# Reviewing a minibinder against an SgcJ/EcaC family oxidoreductase

A tryptophan sits on one strand of this site, offering a binder both a backbone to pair with and a broad ring to lean on. The target is an SgcJ/EcaC family oxidoreductase from an unclassified Mesorhizobium, possibly just one domain of it. Every structure and binding effect described here is inferred by computation, and none is observed in an experiment.

Target sequence: MRLISRPADAGRAFADAWNRHDMDDFGALFSEDANFVNVVGMWWKNRSEIEAAHRATHETMFRDSRLEGVVASIVELSPGVASVHYAWTLTDAAPLISGC

Starting binder, 79 residues: SPLRIKARRFRFVFLGGPRSREVFRALSRDPEVQRLARRLAELASRMAVSDDSAPLEREYDRVLRELFAAERRVAARFQ

Folding the sequences together gives this model.
């Protein structure tokens, strides 16, 4: 089952789920063994960790945040596999440092 | 007041075909791919807090090209 039909749509799907703060849809964008490094360098090693972390932050510091971005490049690695580089800006987040 | 975070960058690996899980697993285990991806994450974190990120952006772009080349070499093993 495919989560997204085209590599170019991955960034839009990411931003759309973020901006709806729908962390079920957000987590569904990732494979079970996906990795994610956040804005402060925290490393999440699978879908479950990615979803749980964003569920927590979208209830707090990112609750009112908006993400906008563009696909900067797409490199097809093999049939059905692409590396997508996405550039984004986040606004209206609560201060991250005060939350540490 | 709301926090404004400077533009950040991140990379997806899109998995849209039946062989894509094998390729992704190999990418995830390749030491060169892992090292370059970690380097990109470190650069992105520094860019987020830098007043003058242009030198960091140039280094980021160089490392990104190396990462793409490494990813293509790994993926080539699966045709």
């Amino acid at each position: 089952m495919r989560l997204i039909s085209r590599p170019a749509d991955a960034g839009r799907a990411f931003a759309d789920a973020w901006n709806r703060h729908d962390m079920d849809d957000f987590g569904a964008l990732f494979s079970e063994d996906a990795n994610f490094v956040n804005v402060v360098g925290m490393w999440w090693k699978n879908r479950s960790e990615i979803e749980a972390a964003h569920r927590a932050t979208h209830e707090t510091m990112f609750r009112d945040s908006r993400l906008e971005g563009v696909v900067a490049s797409i490199v097809e690695l093999s049939p059905g596999v692409a590396s997508v580089h996405y550039a984004w800006t986040l606004t209206d987040a609560a201060p991250l440092i005060s939350g540490c | 007041s709301p926090l404004r975070i400077k533009a950040r960058r991140f990379r997806f690996v899109f998995l849209g075909g039946p062989r894509s899980r094998e390729v992704f697993r190999a990418l995830s285990r390749d030491p060169e791919v892992q090292r370059l991806a970690r380097r990109l994450a470190e650069l992105a974190s520094r860019m987020a807090v830098s007043d003058d990120s242009a030198p960091l952006e140039r280094e980021y772009d160089r490392v990104l090209r190396e990462l793409f080349a490494a990813e293509r070499r790994v993926a080539a093993r699966f045709q």

The tryptophan is the target's Trp88. The binder's strand pairs with the target backbone from Ala82 to Trp88, while its first and third helices cover neighbouring surface. Each candidate is built on the current lead, the best design up to that point.

## Arg8 to Lys

If you change Arg8 to Lys in this binder, predicted binding stays put. Both strand residues pair with the backbone of the target's Trp88 and pack against it, but only arginine also touches Val39 and hydrogen-bonds to its backbone. That extra reach appears dispensable. The starting design remains the lead.

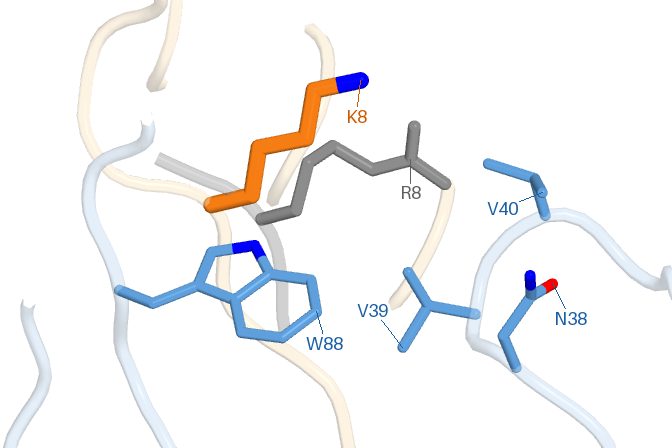
Arg8 to Lys near the target's Val39 and Trp88, with the old side chain gray, the new one orange and target residues blue. Only one of the repeated predictions is pictured each time, with dashes for its possible hydrogen bonds; a bond that most other predictions lack is treated as absent in the text.

## Phe12 to Ile and Ser45 to Ile

The variant with Phe12 to Ile and Ser45 to Ile, set against the current lead, is a predicted equivalent. Phe12 lies against the target's Ala10, Phe14, Val84 and Tyr86 and pairs with the Val84 backbone, whereas Ile12 only grazes Ala82 and Ser83. On the second helix, Ile45 finds the target's Val40, where serine has no steady partner. A gain might offset a loss, but the effects cannot be separated, and neither substitution is kept.

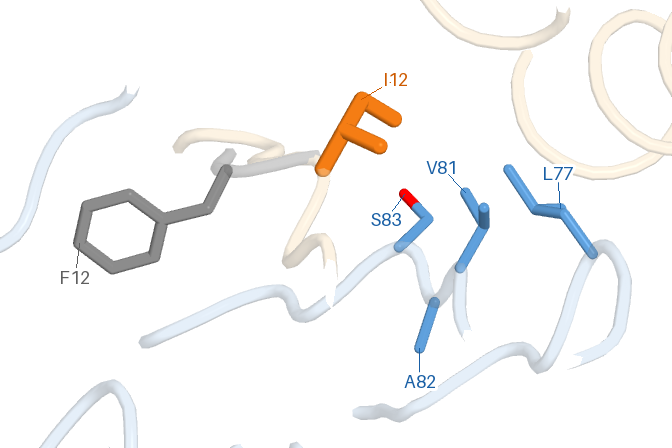
Phe12 to Ile near the target's Ala82 and Ser83, with the old binder overlaid on the new pose.

## Phe10 to Gln and Phe68 to Tyr

Phe10 to Gln and Phe68 to Tyr are tested together, and their computed binding is superior to the current lead's. On the strand, Gln10 keeps the backbone pairing with the target's Tyr86 but gives up the ring's packing on Phe14, Tyr86 and Trp88. On the third helix, Tyr68 still covers the target's Val75 and Ser83 and adds a hydrogen bond to Ser73. A hydroxyl plausibly suits that serine-lined surface, though neither change can be credited alone. Both carry forward.

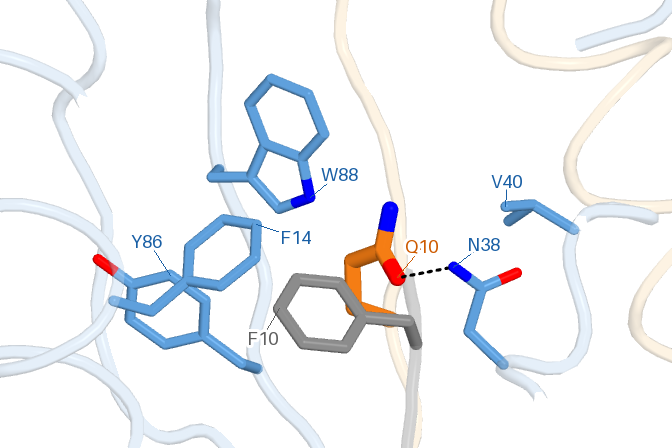
Phe10 to Gln beside the target's Phe14, Tyr86 and Trp88.

## Arg8 to His

Change Arg8 to His, and expected binding goes up. In the current lead, arginine contacts only the target's Trp88, through packing and backbone pairing. Histidine keeps both and also rests on Val39. Its compact, flat ring may fit between these residues better than a flexible arginine or lysine. His8 joins the lead.

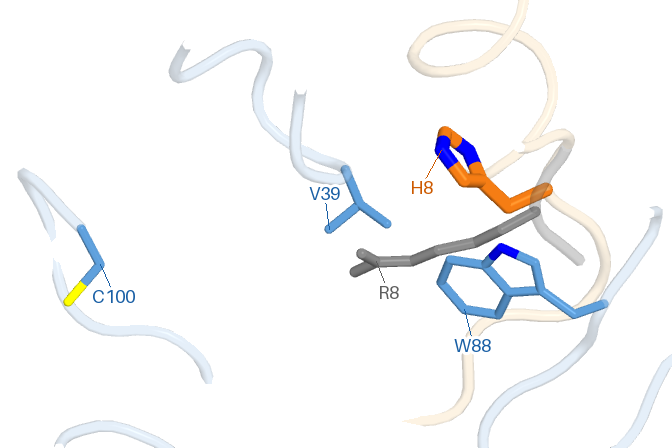
Arg8 to His with the target's Val39, Trp88 and Cys100.

## Leu3 to Gln

The Leu3 to Gln variant is modelled as binding about as well as the current lead. In the binder's N-terminal loop, leucine bonds to the backbone of the target's Ala93 and touches Ala93 and Leu96. Glutamine loses that bond and settles against Ala94 and Pro95. The loop seems to have comparable alternative arrangements, and Leu3 stays.

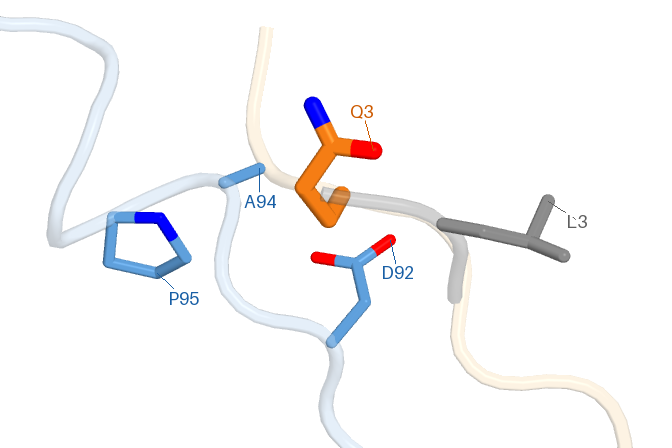
Leu3 to Gln near the target's Asp92, Ala94 and Pro95, with the old binder overlaid on the new pose.

## Phe24 to Tyr

Phe24 to Tyr is set against the current lead, and its predicted binding comes out ahead. This first-helix ring still lies on the target's Asp33 and Ala34, and now hydrogen-bonds to the backbone of Asn35. Tyrosine likely suits this polar loop because it adds a bonding group without sacrificing packing. Elsewhere, the binder's Ile5 reaches the target's Trp88, and Gln10 bonds to the Val37 backbone. Tyr24 is kept.

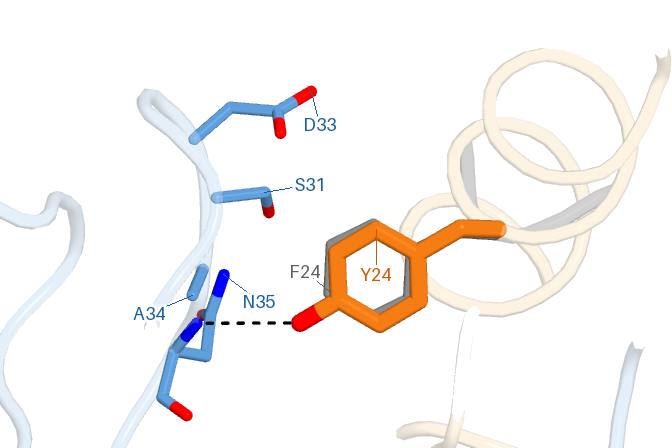
Phe24 to Tyr beside the target's Asp33, Ala34 and Asn35.

## Phe12 to Ala

If you change Phe12 to Ala, computed binding drops sharply. Backbone pairing with the target's Val84 survives, but a methyl group cannot replace the ring's packing against the target's Phe14 and Tyr86. The binder's Ile5 also loses touch with Val39 and Trp88. An unfilled hydrophobic space is the likely cost, one that isoleucine's bulk or its partner substitution may have softened earlier. Phe12 stays.

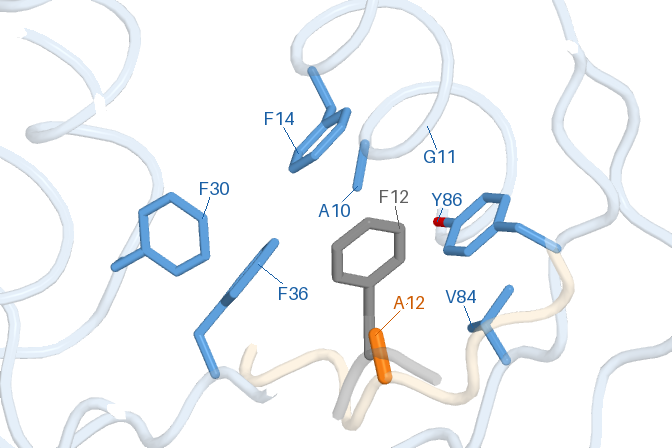
Phe12 to Ala among the target's Ala10, Phe14, Phe30 and Tyr86.

## Phe14 to Trp

The binder's Phe14 to Trp variant is a predicted match for the current lead. Phenylalanine already pairs with the target's Ala82 and lies along Ile4, Ser5, Arg6 and Pro7. Tryptophan retains all this, extends to Gly80 and Val81, and hydrogen-bonds to the Ile4 backbone. The larger ring fits, yet its added contacts bring no evident benefit, and it is not adopted.

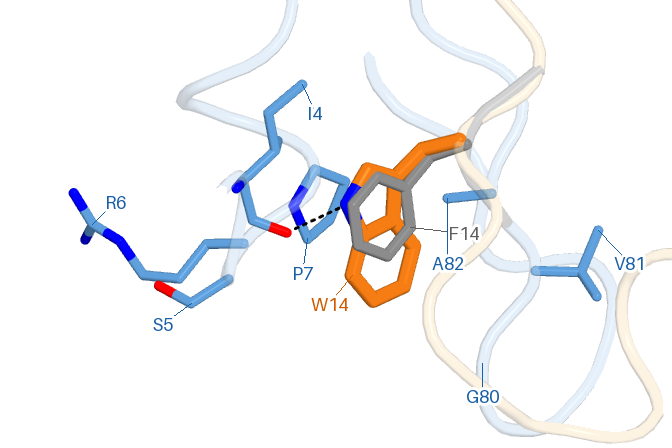
The binder's Phe14 to Trp beside the target's Ile4, Arg6, Pro7 and Ala82.

## Leu3 to Glu

Leu3 to Glu is compared with the current lead, and its modelled binding is indistinguishable. The loop's backbone bond moves from the target's Ala93 to Asp92, and packing spreads from Ala93 to include Ala94 and Pro95. Even a negative charge is tolerated, perhaps because it can remain in water. Leu3 is retained.

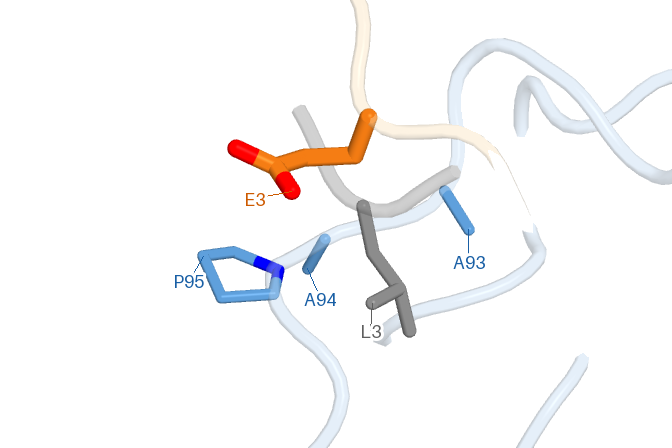
Leu3 to Glu near the target's Ala93, Ala94 and Pro95.

## Leu3 to Met

Change Leu3 to Met, and expected binding holds level. Methionine preserves leucine's packing and backbone bond with the target's Ala93 and adds a backbone bond to Asp92. With polar, charged and hydrophobic replacements all comparable, side-chain identity seems to matter little here. The lead is unchanged.

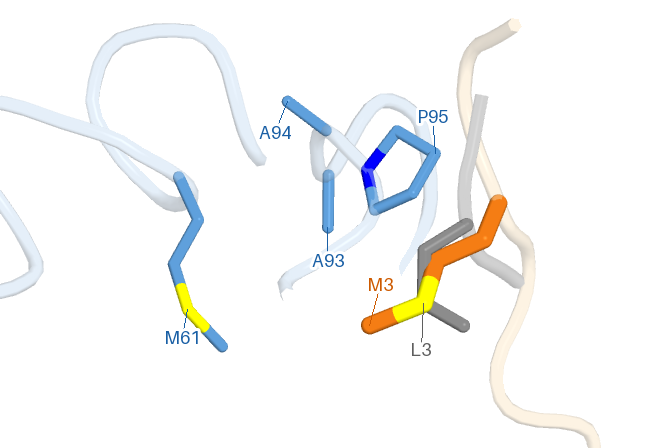
Leu3 to Met near the target's Met61, Ala93, Ala94 and Pro95.

## Arg9 to Tyr

The Arg9 to Tyr variant is a weaker predicted binder than the current lead. Either strand residue rests on the target's His85 and Ala87, so the local contacts do not explain the decline. The binder's adjacent Gln10 does lose its bond to the target's Val37 backbone, which could reflect a small disturbance of the strand. Arg9 stays.

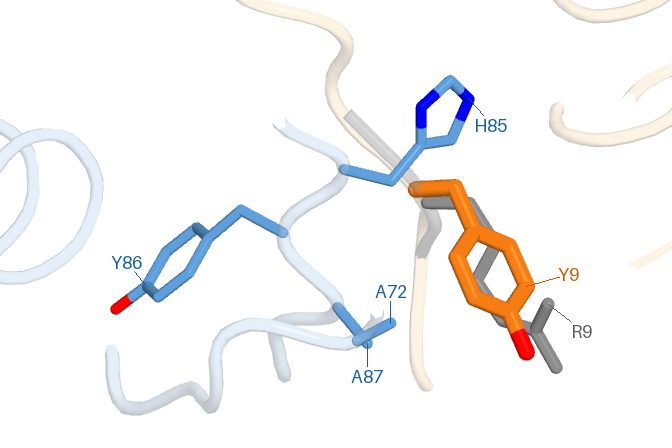
Arg9 to Tyr beside the target's His85 and Ala87.

## His8 to Ile

His8 to Ile is set against the current lead, and its computed binding is inferior. Isoleucine keeps histidine's contacts with the target's Val39 and Trp88 and even reaches Leu90. However, the binder's Ile5 loses Val39 and Trp88, and Leu3 loses its backbone bond to Ala93, although Gln10 and Phe12 gain contacts. The branched side chain may crowd the N-terminal loop, so touching Val39 is apparently not enough. His8 is retained.

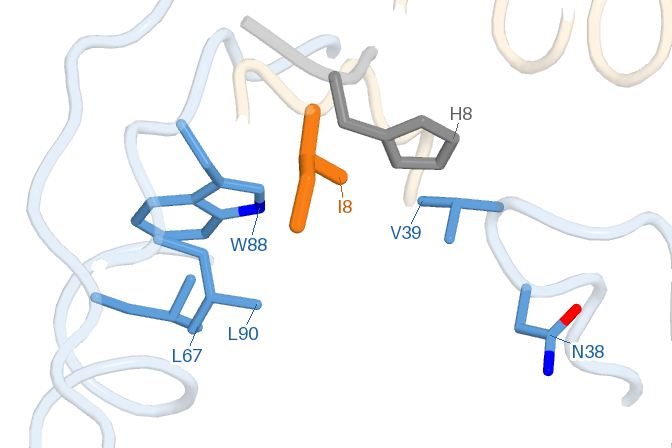
His8 to Ile among the target's Val39, Trp88 and Leu90.

## Ser28 to Leu

If you change Ser28 to Leu, predicted binding rises. From the first helix, serine only brushes the target's Asn35, while leucine is long enough to settle against it. The binder's Tyr68 also gains packing on the target's Ser73. Leucine may close a gap beside Tyr24, and its preference for helices could help. It carries forward.

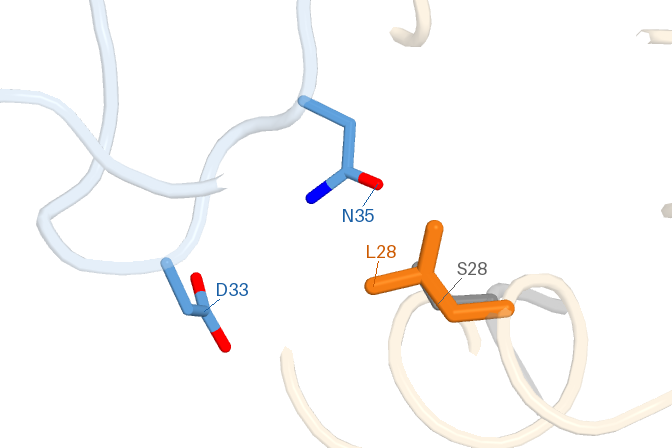
Ser28 to Leu near the target's Asp33 and Asn35.

## Arg4 to Asp

The Arg4 to Asp variant is modelled as a stronger binder than the current lead. Both loop residues lie against the target's Thr91. The binder's Leu3 gains the target's Ala94 but loses its bond to Ala93, and Tyr60 loses packing on His85. These contacts offer no clear explanation, though reducing positive charge on this arginine-rich binder might contribute. Asp4 joins the lead.

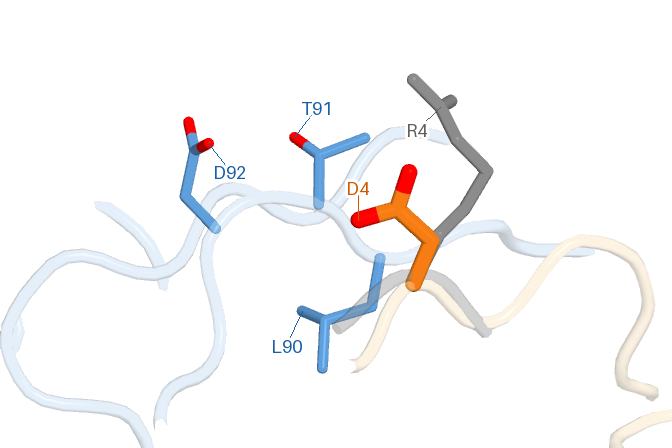
Arg4 to Asp beside the target's Leu90, Thr91 and Asp92.

## Leu27 to Ile

Leu27 to Ile is compared with the current lead, and its expected binding falls short. Neither residue does more than graze the target's Leu77, and the binder even gains contacts elsewhere, so the interface does not account for the result. Isoleucine branches close to the backbone and may sit less comfortably in the first helix. Leu27 stays.

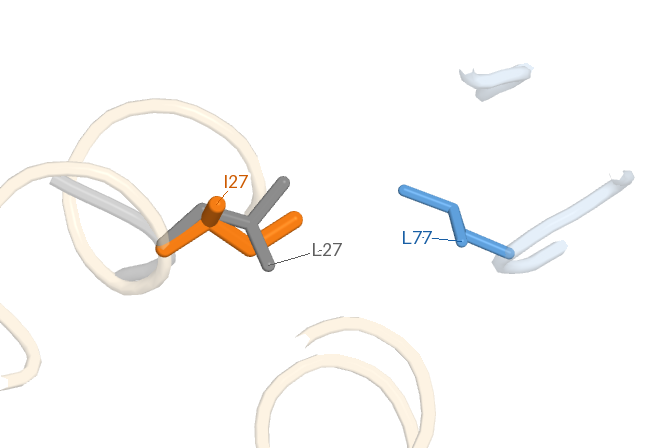
Leu27 to Ile near the target's Leu77.

## Phe12 to Gln

Change Phe12 to Gln, and modelled binding falls steeply. The ring in the current lead nestles among the target's Ala10, Phe14, Phe30 and Tyr86, whereas glutamine keeps only the backbone pairing with Val84. The binder's Gln10 also loses its bond to the target's Val37. As with alanine, strand pairing seems unable to make up for missing hydrophobic bulk. Phe12 is retained.

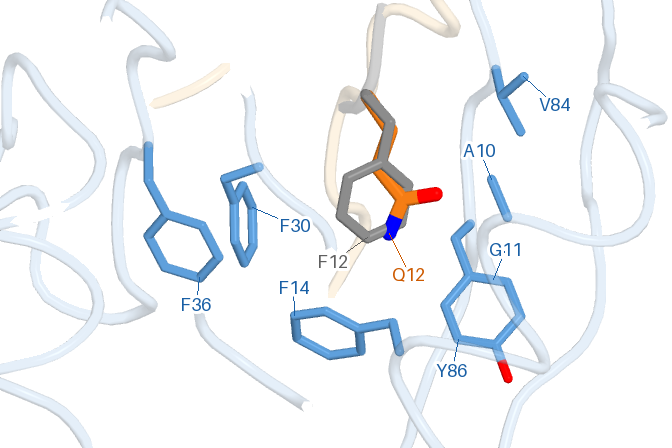
Phe12 to Gln among the target's Ala10, Phe14, Phe30 and Tyr86.

## Arg72 to Asn

The Arg72 to Asn variant is predicted to bind on a par with the current lead. This third-helix arginine only skims the target's Val75 and Leu77, and asparagine is similarly loose against these and Glu76. The position appears peripheral, with little need for length or charge. Arg72 stays.

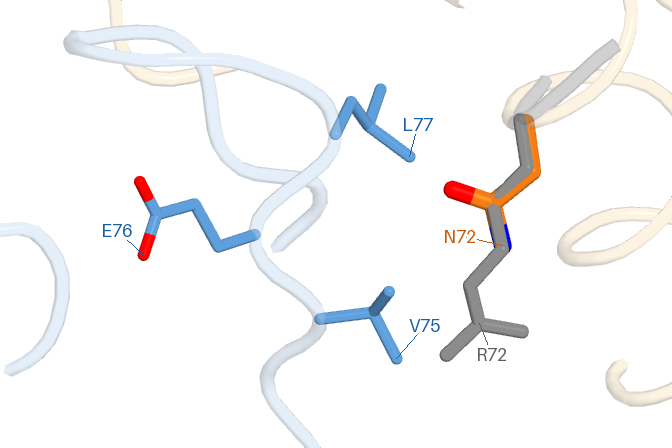
Arg72 to Asn near the target's Val75, Glu76 and Leu77.

## Ser1 to Glu

Ser1 to Glu is set against the current lead, and computed binding shows no clear difference. Serine brushes the target's Ala93, and glutamate brushes Ala93 and Pro95. The binder's Leu3 regains its backbone bond to Ala93, while Asp4 comes near the like-charged Asp92 of the target. These shifts may cancel or simply matter little, and Ser1 stays.

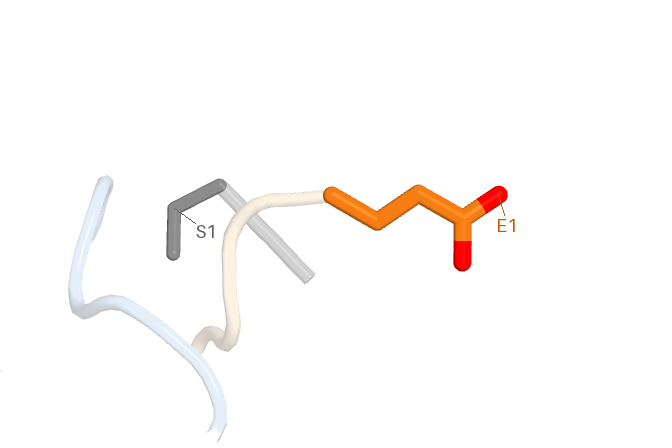
Ser1 to Glu, with the old binder overlaid on the new pose and no target residue close enough to draw.

## The resulting design

The best design is the lead established by Arg4 to Asp. It also carries Arg8 to His, Phe10 to Gln, Phe24 to Tyr, Ser28 to Leu and Phe68 to Tyr. Its predicted binding is far better than the starting binder's, and its interface is modelled with confidence.

Final sequence: SPLDIKAHRQRFVFLGGPRSREVYRALLRDPEVQRLARRLAELASRMAVSDDSAPLEREYDRVLRELYAAERRVAARFQ

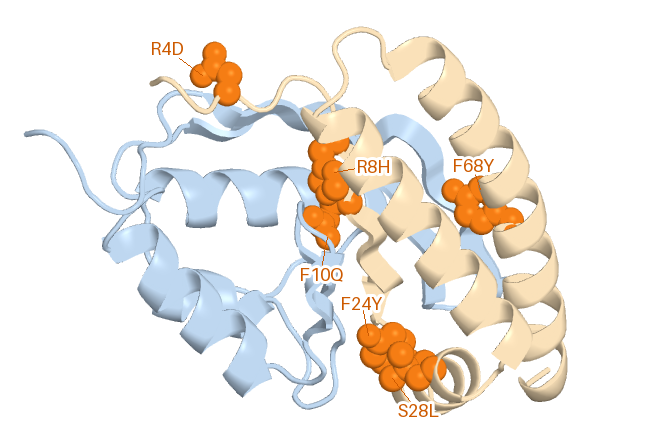
The final complex, with the target pale blue, the binder pale orange and side chains that differ from the start shown as orange spheres.

## What this target wants

The predictions favor a binder strand paired with the target from Ala82 to Trp88, with Phe12 filling the hydrophobic space by the target's Phe14, Phe30 and Tyr86. At binder position 8 they prefer histidine against Val39 and Trp88, with the binder's Ile5 alongside. Position 9 does better with arginine than tyrosine, and position 14 accepts phenylalanine or tryptophan.

On the helices, they favor Tyr24 and Leu28 against the target's Asp33 to Asn35, combining packing with a hydrogen bond. The binder's Tyr68 bonds to the target's Ser73, and Gln10 ends up bonding to Val37 and Trp88, but these are supported only as a pair. Aspartate is preferred to arginine at binder position 4, for uncertain reasons, while positions 1, 3 and 72 tolerate the substitutions tried.

The predictions argue most strongly against a small or polar residue at binder position 12, and also against isoleucine at 8 or 27. Extra contacts alone are a poor guide, so check that a new side chain leaves its neighbours' packing and hydrogen bonds in place.